Scientist: The target is a HicB family antitoxin of a type II toxin-antitoxin system, from a Chloroflexota bacterium, possibly just one domain of the protein. The binder is a nanobody.

Target sequence: MIARTHLSPSEQLVLEELQAHPETRYQRSCPELNDLAREHGYTLQGLANALRPLVNKRYISEERVGRNIDFFYSPDGAGLTQPGQKRRFTVGFSSGEDGYIVASVPALPGCHSQGRTIEEARFNIREAMQGYLASLKFLGEPIPAEETVEQVEVSV

Starting nanobody: QVQLVESGGGLVQAGGSLRLSCAVSGRIASGFVFGWFRQAPGKEREFVATIRWGNGSTLYADSVKGRFTISRDTAKNMVFLQMNSLKIEDTALYYCAVALYYSGPFVSYSASYNYWGQGTQVTVSS

Folding the sequences together gives this model.
Amino acid sequence: MIARTHLSPSEQLVLEELQAHPETRYQRSCPELNDLAREHGYTLQGLANALRPLVNKRYISEERVGRNIDFFYSPDGAGLTQPGQKRRFTVGFSSGEDGYIVASVPALPGCHSQGRTIEEARFNIREAMQGYLASLKFLGEPIPAEETVEQVEVSV
Amino acid sequence: QVQLVESGGGLVQAGGSLRLSCAVSGRIASGFVFGWFRQAPGKEREFVATIRWGNGSTLYADSVKGRFTISRDTAKNMVFLQMNSLKIEDTALYYCAVALYYSGPFVSYSASYNYWGQGTQVTVSS
């Protein structure tokens, strides 16, 4: 557990914004930060100046993209160890080759597993999902939202 | 995001050798899996070989086993495909790809791979 650190009001505001939108990449001069500044009585520069201290204190991450630097909240926990957020994903099970049951997660393209029984496949897909999500967090990529799944009847 | 750039393709006579390279930019986790796939004109994309980044374990398609070797250089962030004893049927556009976690038997499925290179052409002549 990282020692607690005092954040300035602007640092706290910016951190909360980035935490609420982990899929968004912020720059020092982006519309999202300008809107936040306007809503809370800051100048854009005043809020943007909080970005570097938050990176230095390891609350947020940065990435150089061409001539710009993107800032974002990284769920990989900048040095913190704590329980992860729980997320729900729809899992599809189908018959595979050689009597195996295949599990896949529509919201996580490429996330597959299998088992000889449905119980084994269920256990294995949970492990695969954890690994897949850890890789997304490692890359700073957003965690997809669960999508709605329906059965649709058609004539054949 | 991970970017992959293949190189080393070209024209080679049957029985010859080529070495393909895949330069990987971006962060690489030990759990990532890299694969080579190929696609000949009018055919579906075909699995060739895969390697786990962290421990170097490999899997090969039966059609290339014993002739092709996948390897990686963790210091240079490179993945390679050494192709020996090339056959006319090896002619294809070869792609490097990365999967974000090890999916066991599904590492041979192209759908398991999240990022792809542009490909490098290998042409084997008689």
């Amino acid at each position: 557990m990282i020692a607690r650190t005092h954040l300035s009001p602007s640092e706290q505001l910016v951190l909360e914004e980035l935490q609420a939108h982990p899929e968004t990449r912020y720059q020092r001069s982006c519309p999202e930060l300008n809107d936040l500044a306007r809503e809370h009585g800051y100048t854009l520069q005043g809020l943007a100046n909080a970005l570097r201290p938050l990176v230095n204190k390891r609350y947020i991450s940065e990435e150089r993209v061409g001539r710009n630097i993107d800032f974002f909240y990284s769920p990989d926990g900048a040095g913190l160890t704590q329980p992860g957020q729980k997320r729900r994903f729809t899992v599809g099970f189908s018959s595979g080759e050689d009597g195996y049951i295949v599990a896949s997660v529509p919201a996580l393209p490429g996330c597959h597993s299998q088992g000889r029984t449905i119980e084994e496949a269920r256990f294995n897909i949970r492990e695969a999902m954890q690994g897949y999500l850890a890789s997304l967090k490692f890359l700073g990529e957003p965690i997809p939202a669960e999508e709605t799944v329906e059965q649709v009847e058609v004539s054949v | 995001q991970v970017q992959l750039v293949e190189s080393g393709g070209g024209l080679v006579q049957a029985g010859g050798s080529l070495r393909l390279s895949c330069a990987v930019s971006g962060r690489i986790a030990s759990g990532f899996v890299f694969g080579w796939f190929r696609q000949a004109p009018g055919k579906e994309r075909e699995f060739v070989a895969t390697i786990r980044w962290g421990n170097g374990s490999t899997l090969y398609a039966d059609s290339v086993k014993g002739r092709f070797t996948i390897s990686r250089d963790t210091a240079k962030n490179m993945v390679f495909l050494q192709m020996n004893s090339l056959k006319i049927e090896d002619t294809a556009l070869y792609y490097c790809a990365v999967a974000l976690y090890y999916s066991g038997p599904f590492v041979s499925y192209s759908a398991s791979y999240n990022y792809w290179g542009q490909g490098t052409q290998v042409t084997v002549s008689s």

Where is the site?

Colleague: It spans a helical stretch of the target from A128 to L139, strand residues including V102 and H112 to Q114, and nearby loops. The nanobody meets it with CDR3, CDR1 and its N-terminus. Numbering is sequential along each chain, without an antibody scheme. Every structure and effect here is a model's prediction, with no binding measurements behind it.

Scientist: The first step makes F106->L, A111->F and S112->G in CDR3. F106 lies against the target's V102, H112, S113 and Q114. A111 grazes target P109, G110 and H112, and S112 hydrogen-bonds to that histidine.

Colleague: Predicted affinity is far lower, so the starting design remains the current lead. The model cannot place the variant reliably. Losing an aromatic ring and a hydrogen-bonding hydroxyl could both matter, as could the added bulk at 111.

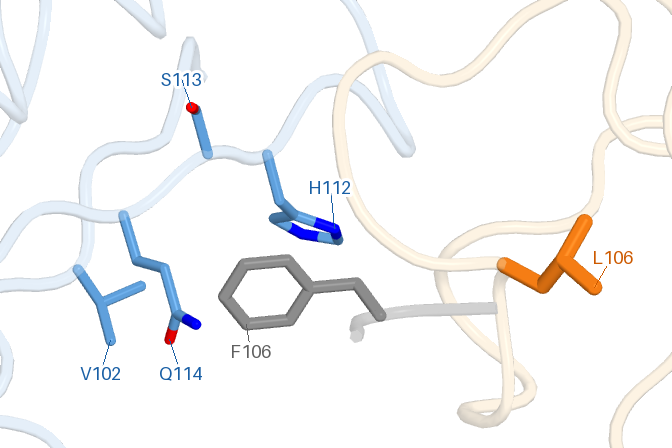
F106->L overlaid on the earlier pose near target V102, H112, S113 and Q114, with the old side chain gray, the new one orange and target residues blue. Throughout, dashed lines are the polar contacts of just the one model drawn; some don't hold up in repeat predictions, and the text doesn't count them.

Scientist: What about Y101->V, S112->N and Y115->T, also in CDR3? Y101 rests on target C111, A128 and Y132 and hydrogen-bonds to the backbone of H112. S112 bonds to H112 too, while Y115 brushes target L139 and E141.

Colleague: The combination is predicted to be severely damaging, and no dependable pose emerges. Valine may fill too little of the tyrosine's space, but the other mutations could equally be responsible.

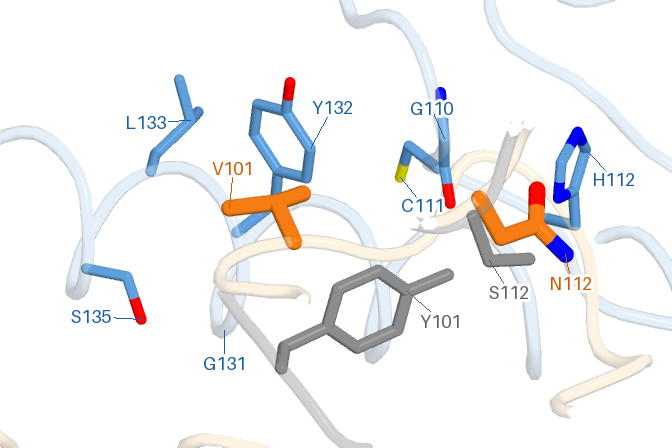
Y101->V and S112->N overlaid on the earlier pose, near target C111, H112 and Y132.

Scientist: Next come P105->I, S112->F and Y115->H. P105, in CDR3, touches target Q114, and the other two start as before.

Colleague: This variant is much less likely to bind, by the model, and its placement is uncertain. Phenylalanine cannot make the serine's hydrogen bond and might crowd the target's H112.

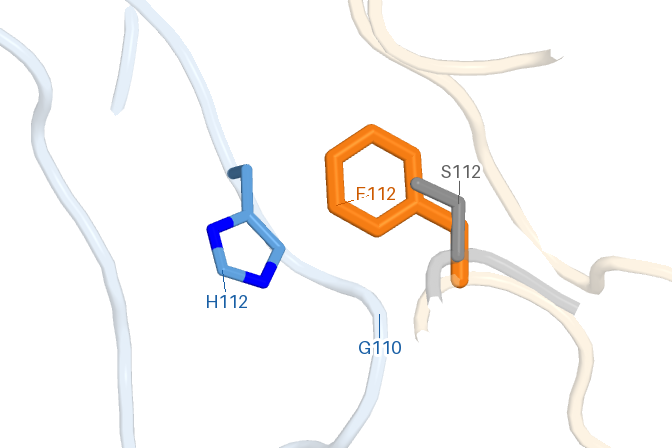
S112->F beside target G110 and H112.

Scientist: And S103->N alone? This CDR3 serine only skims target H112.

Colleague: It is predicted to be tolerated, with essentially no change, and is not kept. The asparagine hydrogen-bonds to the backbone of target G110. An exposed bond may gain little because it replaces bonds to water.

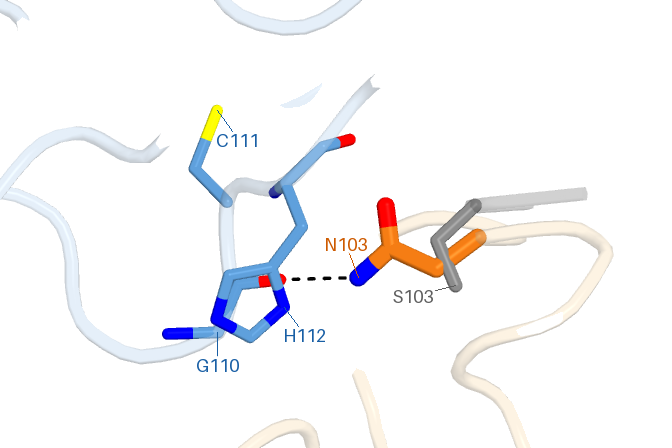
S103->N with target G110, C111 and H112.

Scientist: Now take A29->S in CDR1, with P105->Y and N114->V in CDR3. A29 touches target F138, and P105 touches target Q114. The binder's N114 hydrogen-bonds to target Y132 and the backbone of P109.

Colleague: Predicted affinity is higher, and all three enter the current lead. S29 and Y105 keep their predecessors' partners, while V114 trades hydrogen bonding for nonpolar contact with Y132. Valine may suit that aromatic neighbour, and tyrosine offers more surface than proline, but their contributions cannot be separated.

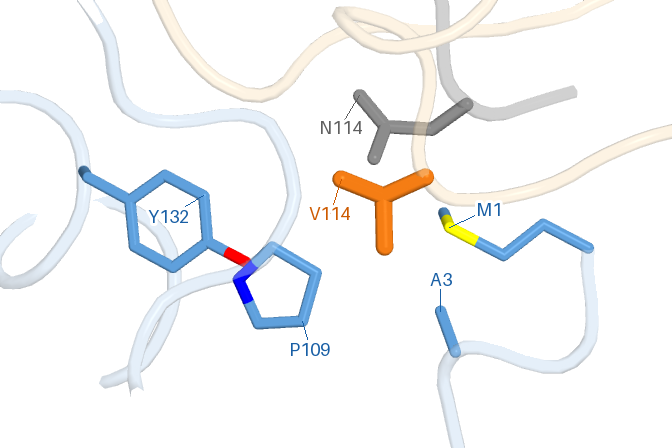
N114->V near target P109 and Y132.

Scientist: From there, what do I28->L, Y105->K and Y115->R do? I28, in CDR1, grazes target F138. Y105 lies on target Q114, and Y115 now rests against target R4.

Colleague: They are expected to reduce affinity sharply, leaving no trustworthy pose. An arginine beside R4 could be repelled, and lysine gives up the flat ring at 105.

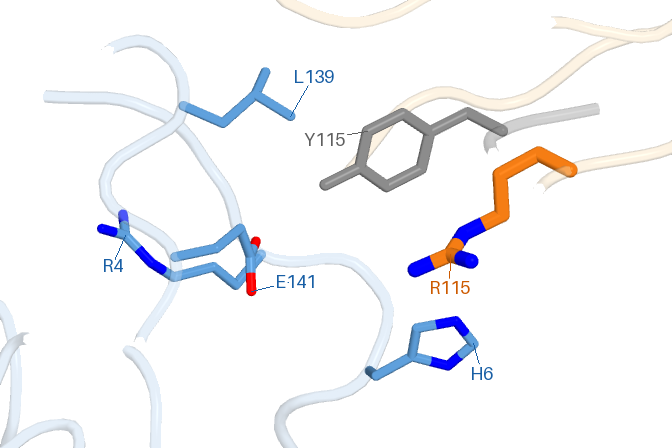
Y115->R near target R4, L139 and E141.

Scientist: Suppose the only mutation is I28->V, at that light contact with target F138.

Colleague: Predicted affinity is about the same, and the current lead stays. Valine touches F138 just as lightly, so isoleucine's extra carbon seems to add little.

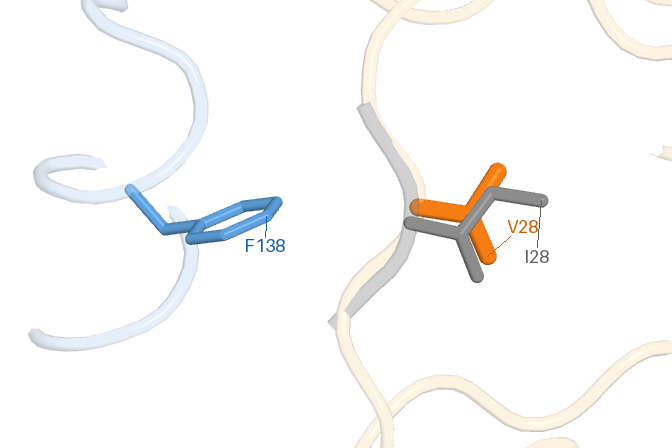
I28->V beside target F138.

Scientist: Then Y101->S, F106->H and Y115->V? Y101 contacts target C111, A128, G131 and Y132 and bonds to the H112 backbone. F106 covers the target's strand patch, from V102 across to H112, S113 and Q114. Y115 meets target R4.

Colleague: Predicted affinity falls a long way, and the model finds no convincing arrangement. Serine and histidine put smaller, more polar groups at broad packing sites, which plausibly weakens both.

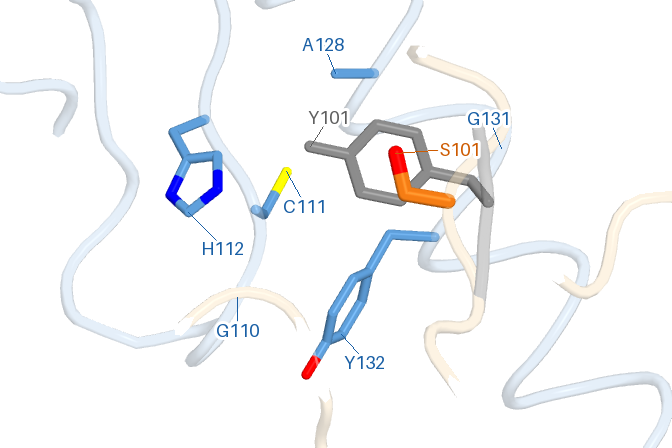
Y101->S overlaid on the earlier pose, near target C111, H112, A128, G131 and Y132.

Scientist: How about Y101->F by itself, starting from those same contacts? It removes only the hydroxyl.

Colleague: That is predicted to be damaging. The ring still meets target C111, A128 and Y132, but loses G131 and the bond to the H112 backbone. A ring here may need that polar anchor to sit well.

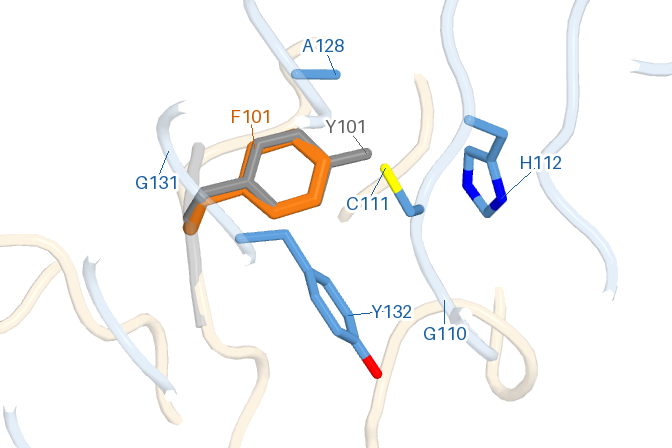
Y101->F among target C111, H112, A128, G131 and Y132.

Scientist: Consider S29->N, S112->G and Y115->F. S29 touches target F138, S112 bonds to target H112, and Y115 leans on target R4.

Colleague: By the model, binding is far less likely, with no reliable pose to inspect. Glycine removes the serine's hydroxyl and might loosen CDR3, though it is not isolated here.

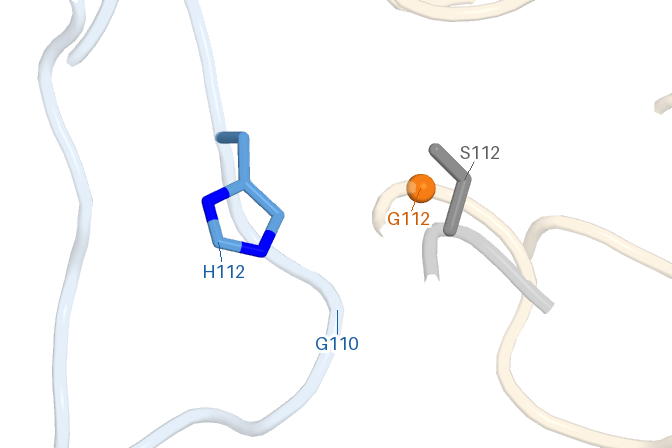
S112->G near target G110 and H112.

Scientist: What happens with Y101->I? Again the tyrosine starts against target C111, A128, G131 and Y132, bonded to the H112 backbone.

Colleague: It is expected to enhance affinity and joins the current lead. Isoleucine keeps those packing partners without the hydrogen bond, although the binder's V114 loses contact with target Y132. So the bond is dispensable. Since phenylalanine fares worse, shape probably matters: a branched aliphatic chain may fit beside the small A128 and G131 better than a flat ring.

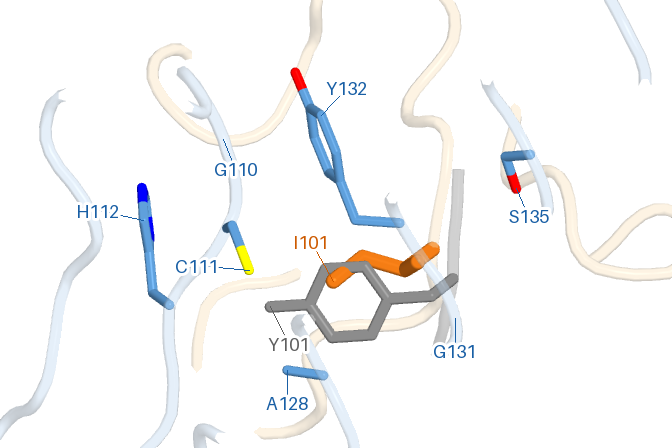
Y101->I among target C111, A128, G131 and Y132.

Scientist: The next step is I28->L, S29->G and S112->T. I28 grazes target F138 and S29 rests on it. S112 now only brushes target G110 and H112.

Colleague: Predicted affinity is lower. L28 and T112 keep the same faint contacts, while G29 hardly reaches F138. Removing that side chain may cost packing and make CDR1 more flexible.

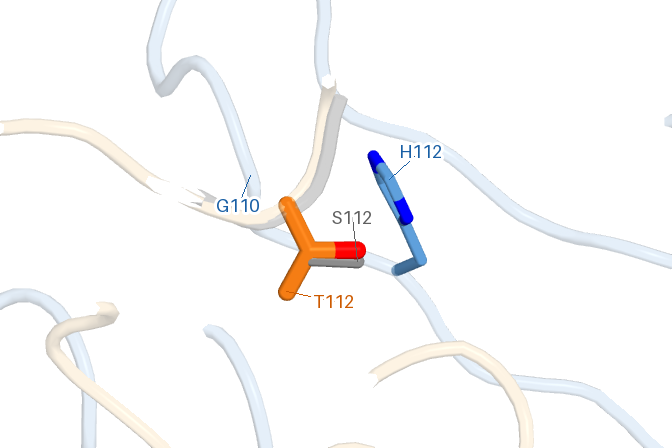
S112->T beside target G110 and H112.

Scientist: And I28->V, Y105->G and F106->Y? I28 still skims target F138. Y105 lies on target Q114 and now hydrogen-bonds to E97, while F106 covers the strand patch.

Colleague: Together they are expected to reduce affinity. V28 stays marginal, and G105 makes no lasting contact. Y106 keeps target V102, H112 and Q114 and gains a hydrogen bond to Q114, but loses S113. Stripping the side chain from 105 is a likely cost, which that new bond does not offset.

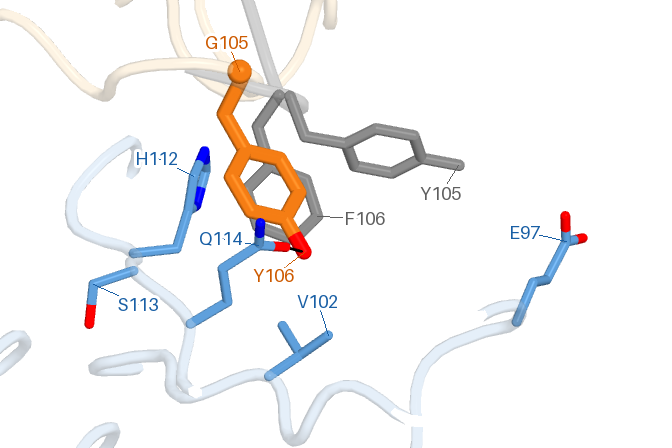
F106->Y and Y105->G near target E97, V102, H112, S113 and Q114.

Scientist: What of I28->Y, S29->N and F106->L? The first two start at target F138, I28 only lightly, and F106 is on the strand patch.

Colleague: They are predicted to be very damaging. Y28 and N29 touch F138 much as before, but L106 holds only target H112 and S113, losing V102 and Q114. The binder's L100 and Y115 gain contact with target L139 without rescuing it. Leucine probably cannot span the patch as the ring does.

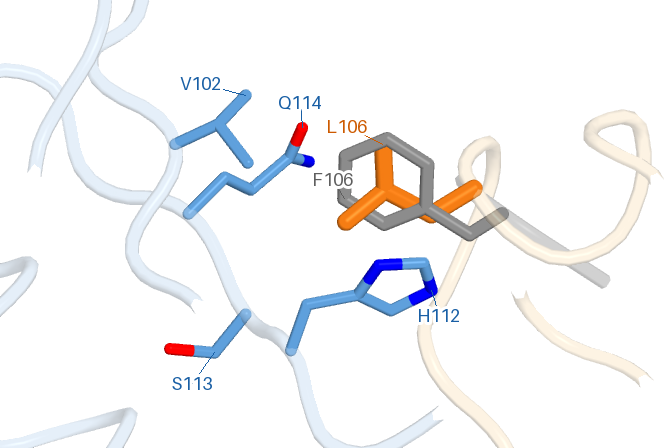
F106->L against target V102, H112, S113 and Q114.

Scientist: Take F32->Y, F106->H and S112->D. F32, in CDR1, rests on target L139. F106 covers the strand patch, and S112 brushes target G110 and H112.

Colleague: Predicted affinity is much lower, and the pose is unresolved. All three add polarity, which may be costly against nonpolar side chains such as the target's L139 and V102.

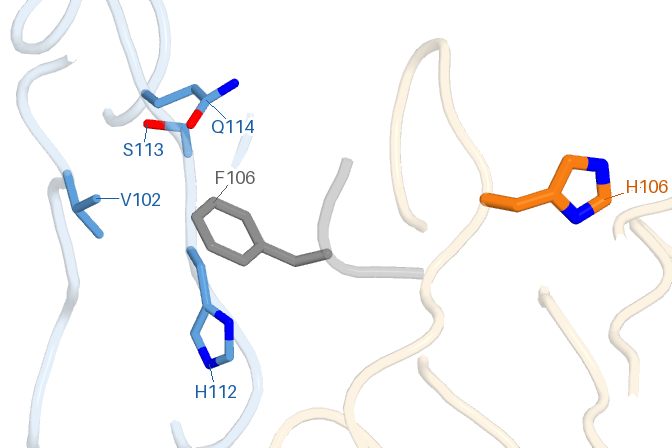
F106->H overlaid on the earlier pose, near target V102, H112, S113 and Q114.

Scientist: What about I28->P alone, where isoleucine has that glancing contact with target F138?

Colleague: It is expected to reduce affinity greatly, and the model cannot settle on a pose. So slight a contact hardly explains this. Proline restricts the backbone and lacks an amide hydrogen, so it may distort CDR1 and displace the neighbours that hold F138.

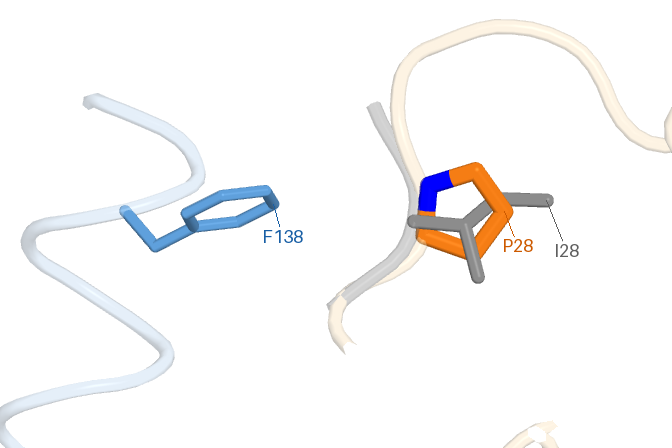
I28->P overlaid on the earlier pose beside target F138.

Scientist: Now S103->N, G104->A and A111->E, all in CDR3. S103 skims target H112, and G104 has no stable partner. A111 grazes target I2, P109, G110 and H112.

Colleague: This set is predicted to be advantageous and is carried into the current lead. N103 hydrogen-bonds to target Q114, A104 still has no partner, and E111 only brushes G110 and H112. The binder's Y105 gains contact with target Y100 and a bond to the E97 backbone, while F106 loses Q114. Alanine may steady the loop in a better position. S103->N alone was neutral in an earlier design, so no single mutation can take the credit.

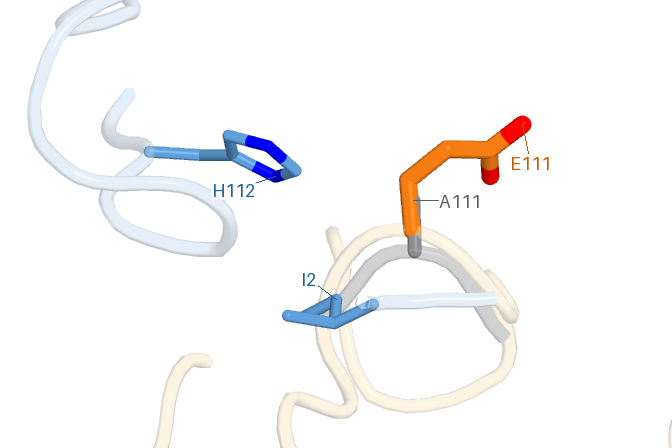
A111->E near target I2 and H112.

Scientist: And S112->N, V114->Y and Y115->D? S112 brushes target G110 and H112. V114 is back against target Y132, and Y115 lightly touches target R4, L139 and E141.

Colleague: The variant is far less likely to bind, by the model, and has no credible placement. Tyrosine may be too bulky at 114, and aspartate could be repelled by E141.

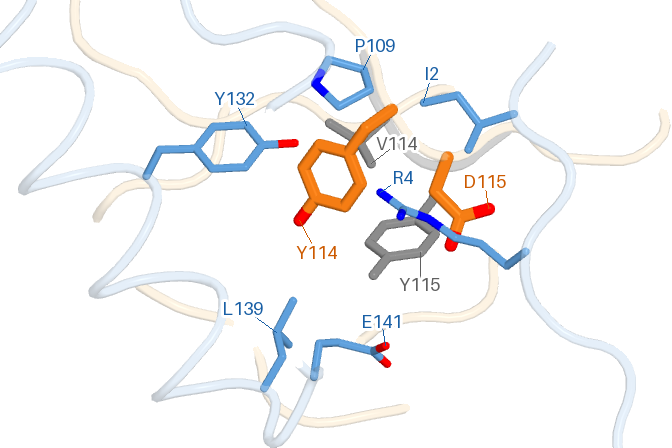
V114->Y and Y115->D overlaid on the earlier pose, near target R4, Y132, L139 and E141.

Scientist: Which design comes out best overall?

Colleague: The one carrying A29->S, Y101->I, S103->N, G104->A, P105->Y, A111->E and N114->V. Its predicted affinity is far higher than the starting design's, and its interface is modelled with confidence.

Final nanobody: QVQLVESGGGLVQAGGSLRLSCAVSGRISSGFVFGWFRQAPGKEREFVATIRWGNGSTLYADSVKGRFTISRDTAKNMVFLQMNSLKIEDTALYYCAVALIYNAYFVSYSESYVYWGQGTQVTVSS

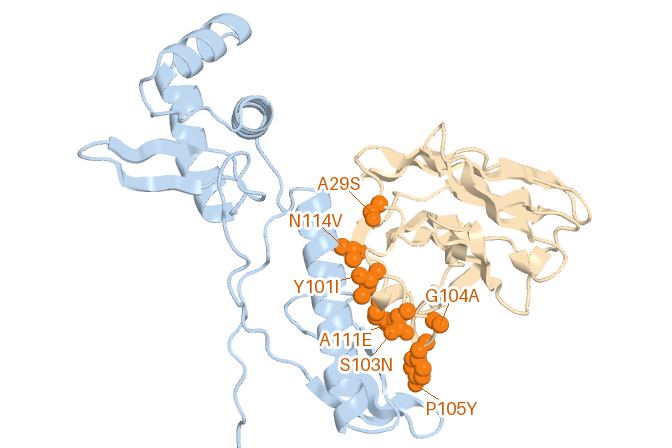
The final complex, with the target pale blue, the binder pale orange and side chains that differ from the start as orange spheres.

Scientist: So what does this target want from a binder?

Colleague: On the helical side, the predictions favor mostly nonpolar packing. The clearest preference is isoleucine at binder position 101, against target C111, A128, G131 and Y132. L100 lies on target Y132, S135 and L139, with a backbone bond to S135, and V114 adds to the contact with Y132. Binder V2, R27, S29 and F32 gather around target F138 and L139, with R27 bonding to the F138 backbone and the Q1 backbone to target E141.

On the strands, they favor aromatic side chains with polar support: F106 on target V102, H112 and S113, Y105 on target Y100 and Q114 and bonded to the E97 backbone, and N103 bonded to Q114.

They argue against proline at binder position 28 and phenylalanine at 101. Every variant that replaces F106, Y105, S112 or Y115 also fares worse, so keeping those is prudent, though such mutations always come with others.